Student: Which surface of the target does this minibinder cover? The target is a response regulator receiver and SARP domain protein from Chthoniobacter, possibly just one domain of it.

Target: MSTLRILHVDDEVALTTIFQIVLEGSGRYEVREESCGRRALDTAREFRPDLILLDKEINGMNGEEVAAKLQEDPTLRGVPIAFVTGGVTRDEAAAESVPTLPKPVSPSELLRFVDDLLNFNACVGSEAK

Starting binder: MKEEVEFEKGDRVVRIVLDDDGELMVILWNKRKKTSLFLVESDDDAEDLFRRISRRLRERYLR

Computed backbone of the complex, before any changes:
Amino acid sequence: MSTLRILHVDDEVALTTIFQIVLEGSGRYEVREESCGRRALDTAREFRPDLILLDKEINGMNGEEVAAKLQEDPTLRGVPIAFVTGGVTRDEAAAESVPTLPKPVSPSELLRFVDDLLNFNACVGSEAK
Amino acid sequence: MKEEVEFEKGDRVVRIVLDDDGELMVILWNKRKKTSLFLVESDDDAEDLFRRISRRLRERYLR
Repeated sequence: MSTLRILHVDDEVALTTIFQIVLEGSGRYEVREESCGRRALDTAREFRPDLILLDKEINGMNGEEVAAKLQEDPTLRGVPIAFVTGGVTRDEAAAESVPTLPKPVSPSELLRFVDDLLNFNACVGSEAK
Repeated sequence: MKEEVEFEKGDRVVRIVLDDDGELMVILWNKRKKTSLFLVESDDDAEDLFRRISRRLRERYLR
């Protein structure tokens, strides 16, 4: 069974480490971290993720601007992008047009969020060898 | 029985706390600006996560 690939872009190394431990611990995901918003596009092209998680502030860069650049790239068209951010309530995050996971987050909340975004129960491509 | 480890690299600090109730708390801040809190609920294998996270961060922060 192949894993789905998640790119996590966040300049906070402790958080990318924690997210990797939690998500890969499920056995369902492979996580690549990227600590530099300027490299996010190159890393995404190389890794070919099934989901991109962005903090809204990366090295002082606006995460929304990073997301816009990723969405414009034809090789990443169709790859869902979601935010992980502080300073929003769960109700505010639920109202966002882009899927948003508010901080603080628990392992179960993280897994549920990612599972839902990847439509884990829709397995048309699950036979990939 | 409360366990706590702390790592610092440059302006960034991470503190990992396993409290007496078995709750795991990860506190992250930047000395130039405050950063977010990551909280782990006790029913998510908090002790195992505490040890795995601490080991991995020690490797990345070199101590």

Tutor: Mainly a helix bearing the target's V13, A14, T17, I18 and I21, with its acidic D11, E12, E33 and E57 nearby. The binder lays its own helix and strands against this patch. All structures and binding changes here are computed by a prediction model, and none is measured.

Student: Each variant builds on the best design so far, the reference. What verdict would you give D43→P with L49→Y in the binder's helix? D43 has no steady contact, and L49 only grazes the target's I21, V22 and P107.

Tutor: Favourable; predicted binding goes up, and both swaps are kept. Y49 packs against all those residues, and the binder's F38 gains the target's S106 and P107. The larger ring probably fills a gap, though P43, still without steady contact, may contribute.

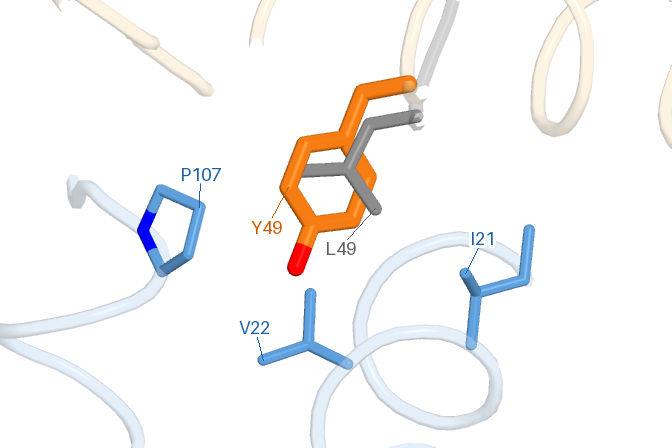
L49→Y beside the target's I21, V22 and P107, with the old side chain gray, the new one orange and target residues blue. In every panel, a dashed line is a polar contact in that particular model; some don't hold up in repeat predictions, and the text doesn't count them.

Student: How should L37→K rank against the reference? L37, in the binder's fourth strand, makes a backbone hydrogen bond with the target's V105.

Tutor: Below it in predicted binding. K37 forms a salt bridge with the target's D55 but presses against its like-charged K103, and the backbone bonds from binder positions 37 and 39 to V105 disappear. The bridge apparently cannot repay that disruption.

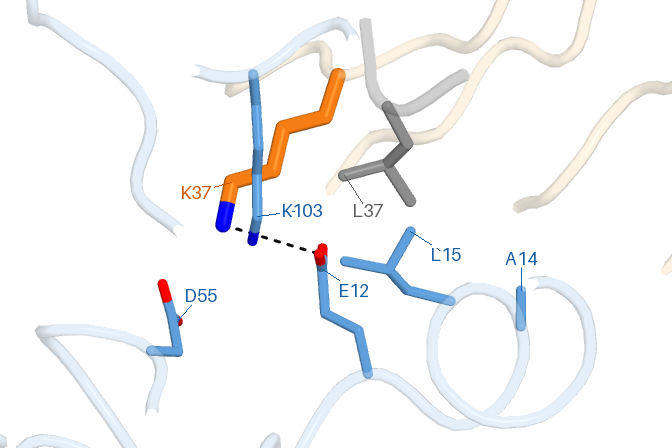
L37→K with the target's E12, A14, L15, D55 and K103.

Student: Is F38→L with R56→D likely to make the binder stickier? F38, on that strand, packs against the target's I18, V22, V105, S106 and P107. The helix residue R56 touches its I21 and hydrogen-bonds to its Q20.

Tutor: No, it is predicted to be less sticky. The pose shifts, leaving L38 against the target's L15 and backbone-bonded to V105, while D56 keeps only I21. Other contacts go too, including the binder's R12 bridge to the target's D11. Either swap could be responsible.

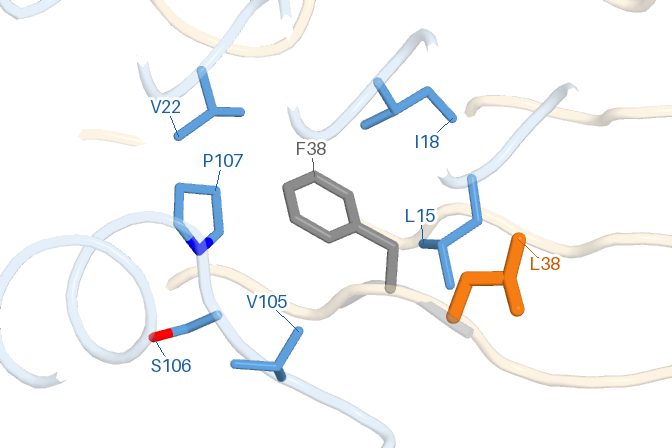
F38→L with the target's L15, I18, V22, V105, S106 and P107.

Student: Are L39→V and I53→V together a help, a hindrance or neither? L39 bonds through its backbone to the target's V105, and I53, in the helix, rests on its I18 and I21.

Tutor: A predicted hindrance. V39 keeps the bond and adds the target's P104, while V53 keeps the same partners. Contacts are even gained elsewhere, so they don't explain the drop.

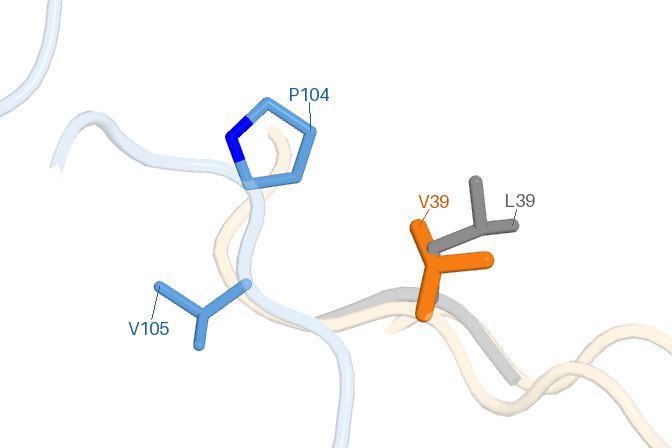
L39→V with the target's P104 and V105.

Student: In which direction does Y49→A push binding? The tyrosine lies against the target's I21, V22 and P107.

Tutor: Sharply downward in the prediction, with no reliable placement of the binder. Presumably a methyl group cannot fill the space the ring occupies.

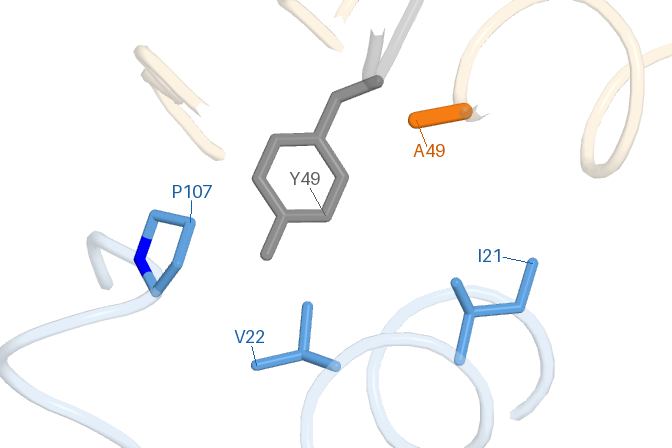
Y49→A with the target's I21, V22 and P107.

Student: What about L39→V alone, at that backbone bond to the target's V105?

Tutor: Very favourable; predicted binding rises greatly, and this becomes the reference. V39 keeps the bond and packs on the target's P104 and S106, while the binder's S36 also reaches P104. Valine favours strand geometry and may seat this edge better. That implicates I53→V in the earlier pair's loss.

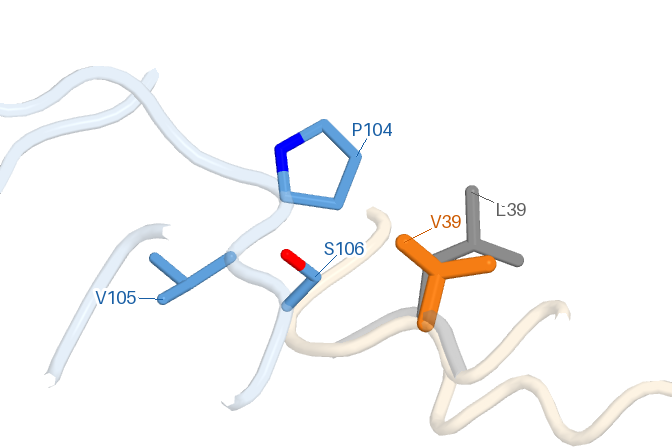
L39→V with the target's P104, V105 and S106.

Student: Where does S36→V rank? That strand serine now touches the target's P104.

Tutor: Above the reference in predicted binding, so it is carried forward. V36 touches the same proline, and a nonpolar side chain plausibly suits that ring better than a hydroxyl does.

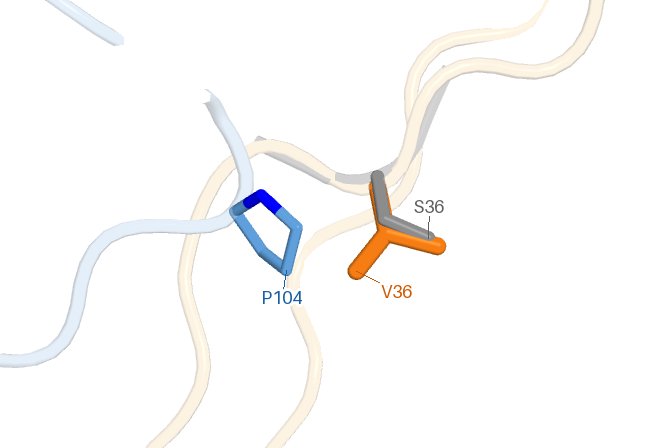
S36→V with the target's P104.

Student: Would R12→N with V14→A, in the binder's second strand, make it stickier? R12 forms salt bridges with the target's D11 and E12, and V14 packs on the target's A14.

Tutor: No, far less sticky by prediction. N12 finds no steady partner, and the new alanine hardly reaches the target's A14. Charge pairing and packing are lost together, so their shares are unclear.

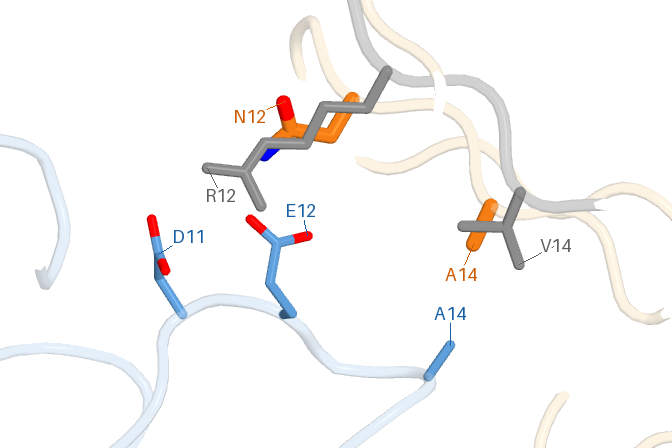
R12→N and V14→A with the target's D11, E12 and A14.

Student: Help or hindrance for F38→L with R56→K? F38 spans the target's I18, V22 and V105 through P107, and R56 now lies on its T17 and I21.

Tutor: A predicted hindrance. L38 loses V22, K56 loses I21, and the binder's V39 leaves the target's S106. The binder's L37 gains packing on the target helix, apparently too little to compensate. Neither swap can be singled out.

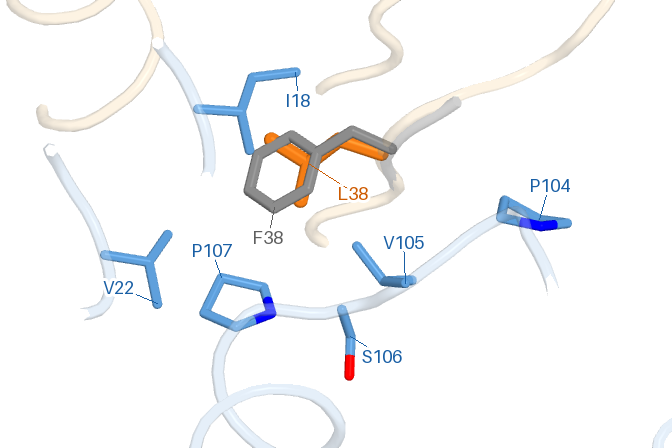
F38→L with the target's I18, V22, P104, V105, S106 and P107.

Student: Which way does I53→W push binding? The isoleucine sits on the target's I18 and I21.

Tutor: Steeply downward, the model predicts. W53 keeps those and reaches the target's P107, but the binder's F38 moves off V22, S106 and P107 toward the target's L15 and F19. The bulky indole seems to crowd F38 out of place.

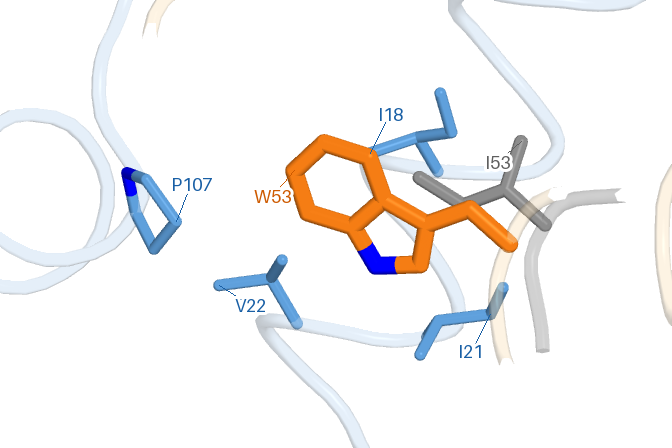
I53→W with the target's I18, I21, V22 and P107.

Student: What is your verdict on R52→Q? This helix arginine packs against the target's I21.

Tutor: Neutral; predicted binding is flat, and the reference stays. Q52 touches I21 too, suggesting that the charge matters little here.

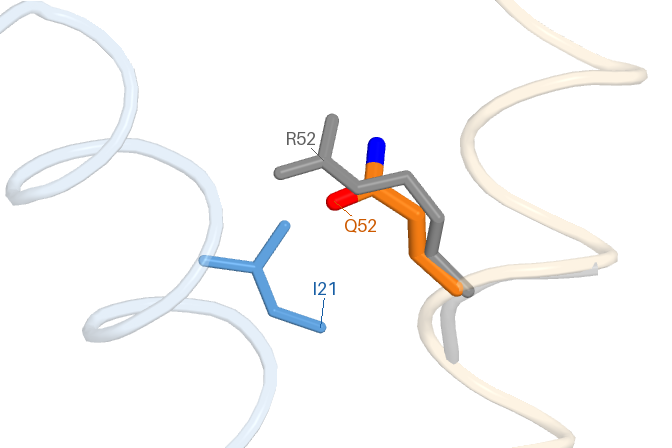
R52→Q with the target's I21.

Student: How does F38→L with R60→K rank? F38 has its usual nonpolar neighbours, while R60, in the helix, touches the target's V13, hydrogen-bonds to its T17 and forms a salt bridge with its E33.

Tutor: Below the reference in predicted binding. K60 preserves all those interactions, whereas L38 again loses the target's V22 and the binder's V39 loses S106. That casts suspicion on the leucine without isolating it.

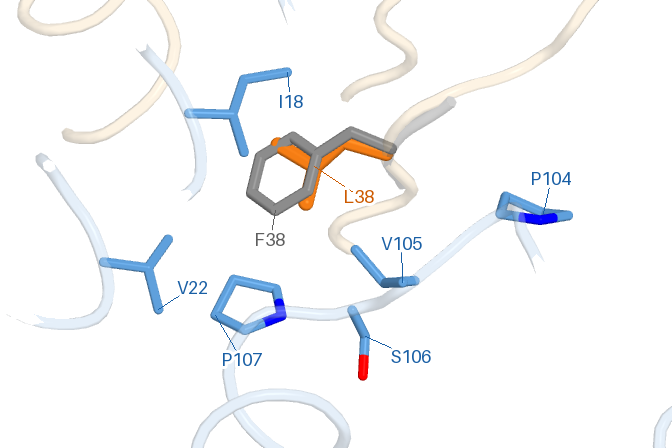
F38→L with the target's I18, V22, P104, V105, S106 and P107.

Student: Is F38→L stickier when paired with Y61→F? F38 is placed as before, and Y61 touches the target's V13.

Tutor: No, likely less sticky, the model says. F61 keeps V13, but the same V22 and S106 contacts vanish, along with the binder's R12 bridge to the target's D11. The recurring pattern suggests leucine is too small to replace the ring.

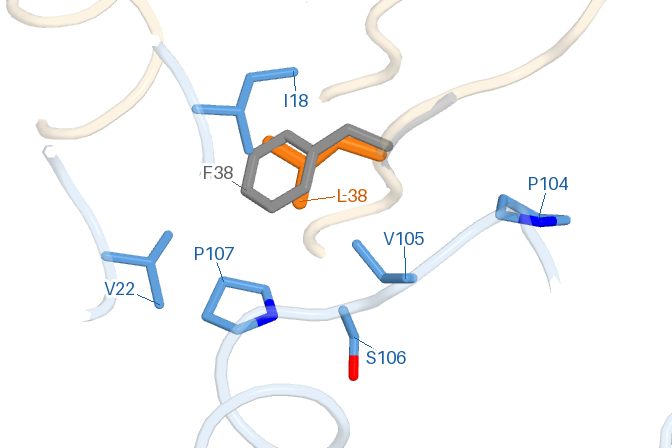
F38→L with the target's I18, V22, P104, V105, S106 and P107.

Student: Do R12→M and Y49→K help or hinder? R12 pairs with the target's D11 and E12, and Y49 covers its I21, V22 and P107.

Tutor: They are a large predicted hindrance, and the model cannot settle on a pose. One swap removes a charge beside acids and the other brings a charge to a nonpolar patch, so either might be to blame.

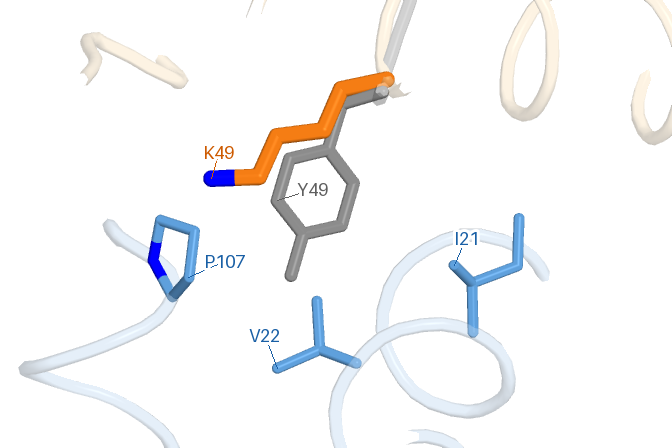
Y49→K, laid onto the reference's pose, with the target's I21, V22 and P107.

Student: Where do V36→P and R52→Q together push binding? V36 rests on the target's P104, and R52 on its I21.

Tutor: Nowhere; predicted binding stays put, and neither is adopted. Both contacts survive. Since R52→Q alone is neutral, proline seems to serve about as well as valine, which fits a preference for nonpolar contact with P104.

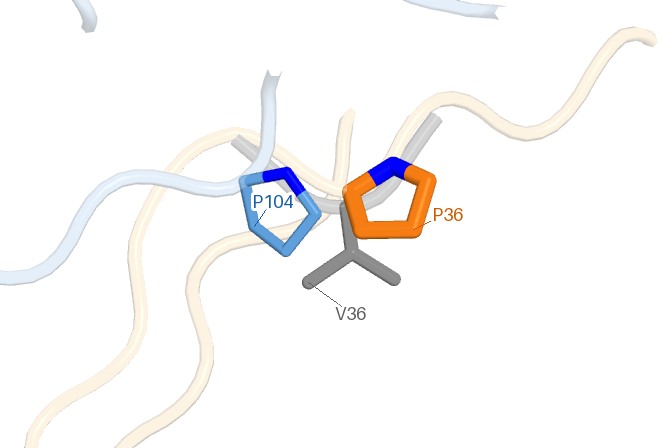
V36→P with the target's P104.

Student: What verdict for F38→R with L57→M? F38 lies between the target's helix and its V105 loop, and the helix residue L57 packs on the target's A14 and T17.

Tutor: Very unfavourable; predicted binding falls a long way. M57 keeps its partners and adds the target's V13, but R38 only skims its P104 and V105. The binder's L37 and V39 lose their backbone bonds to V105, and V36 leaves P104. A charge in this greasy site is the likelier culprit, though the swaps aren't separated.

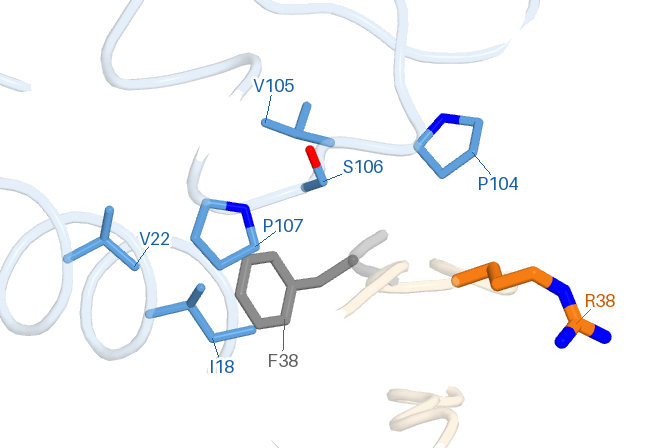
F38→R with the target's I18, V22, P104, V105, S106 and P107.

Student: How should Y49→V rank, given the ring's contacts with the target's I21, V22 and P107?

Tutor: Far below the reference in predicted binding, with no trustworthy pose. Like alanine, valine is nonpolar but probably too short to span the patch.

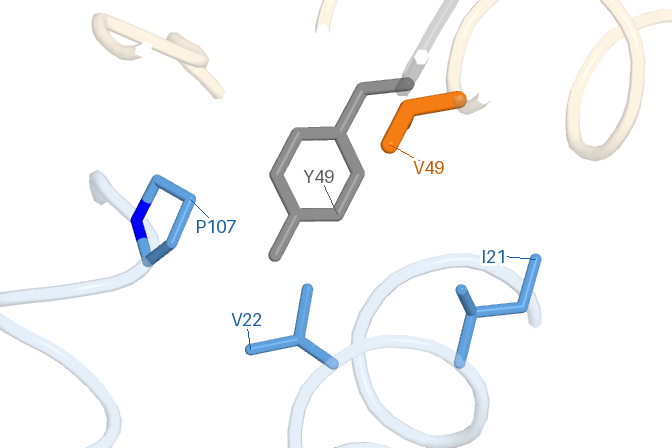
Y49→V with the target's I21, V22 and P107.

Student: Is R12→K likely to be stickier? The arginine bridges the target's D11 and E12.

Tutor: No, predicted binding is about unchanged, so the reference stands. K12 bridges only to E12, which suggests that a positive charge reaching that acid is enough.

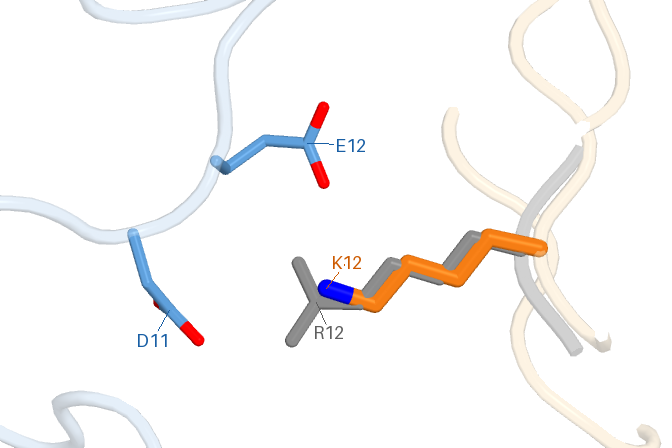
R12→K with the target's D11 and E12.

Student: Which design comes out best overall?

Tutor: The one carrying S36→V, L39→V, D43→P and L49→Y. It has a confidently modelled interface and far better predicted binding than the start, though real binding remains unknown.

Final binder: MKEEVEFEKGDRVVRIVLDDDGELMVILWNKRKKTVLFVVESPDDAEDYFRRISRRLRERYLR

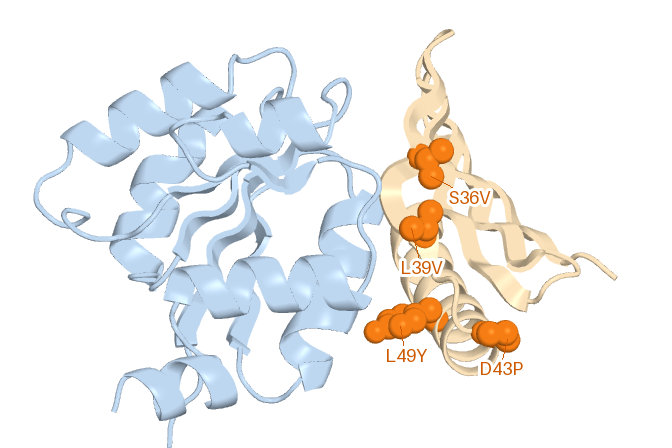
The final complex, with the target pale blue, the binder pale orange and the side chains that differ from the start as orange spheres.

Student: So what does this target want from a binder?

Tutor: The predictions favour aromatic rings at binder positions 38 and 49, covering the nonpolar patch around the target's I18, I21, V22 and P107, with a medium-sized isoleucine at 53. They favour a strand whose positions 37 and 39 bond through the backbone to the target's V105, with valine at 39 and valine or proline at 36 against its P104.

At the edges, the favoured designs keep arginine or lysine at binder position 12 near the target's E12, and R60 beside its E33, although those charges are never removed on their own. Position 52 tolerates glutamine. The predictions argue against small residues at 49, tryptophan at 53 and lysine at 37 and, less certainly because they come in paired swaps, against valine at 53, lysine at 49, and leucine or arginine at 38.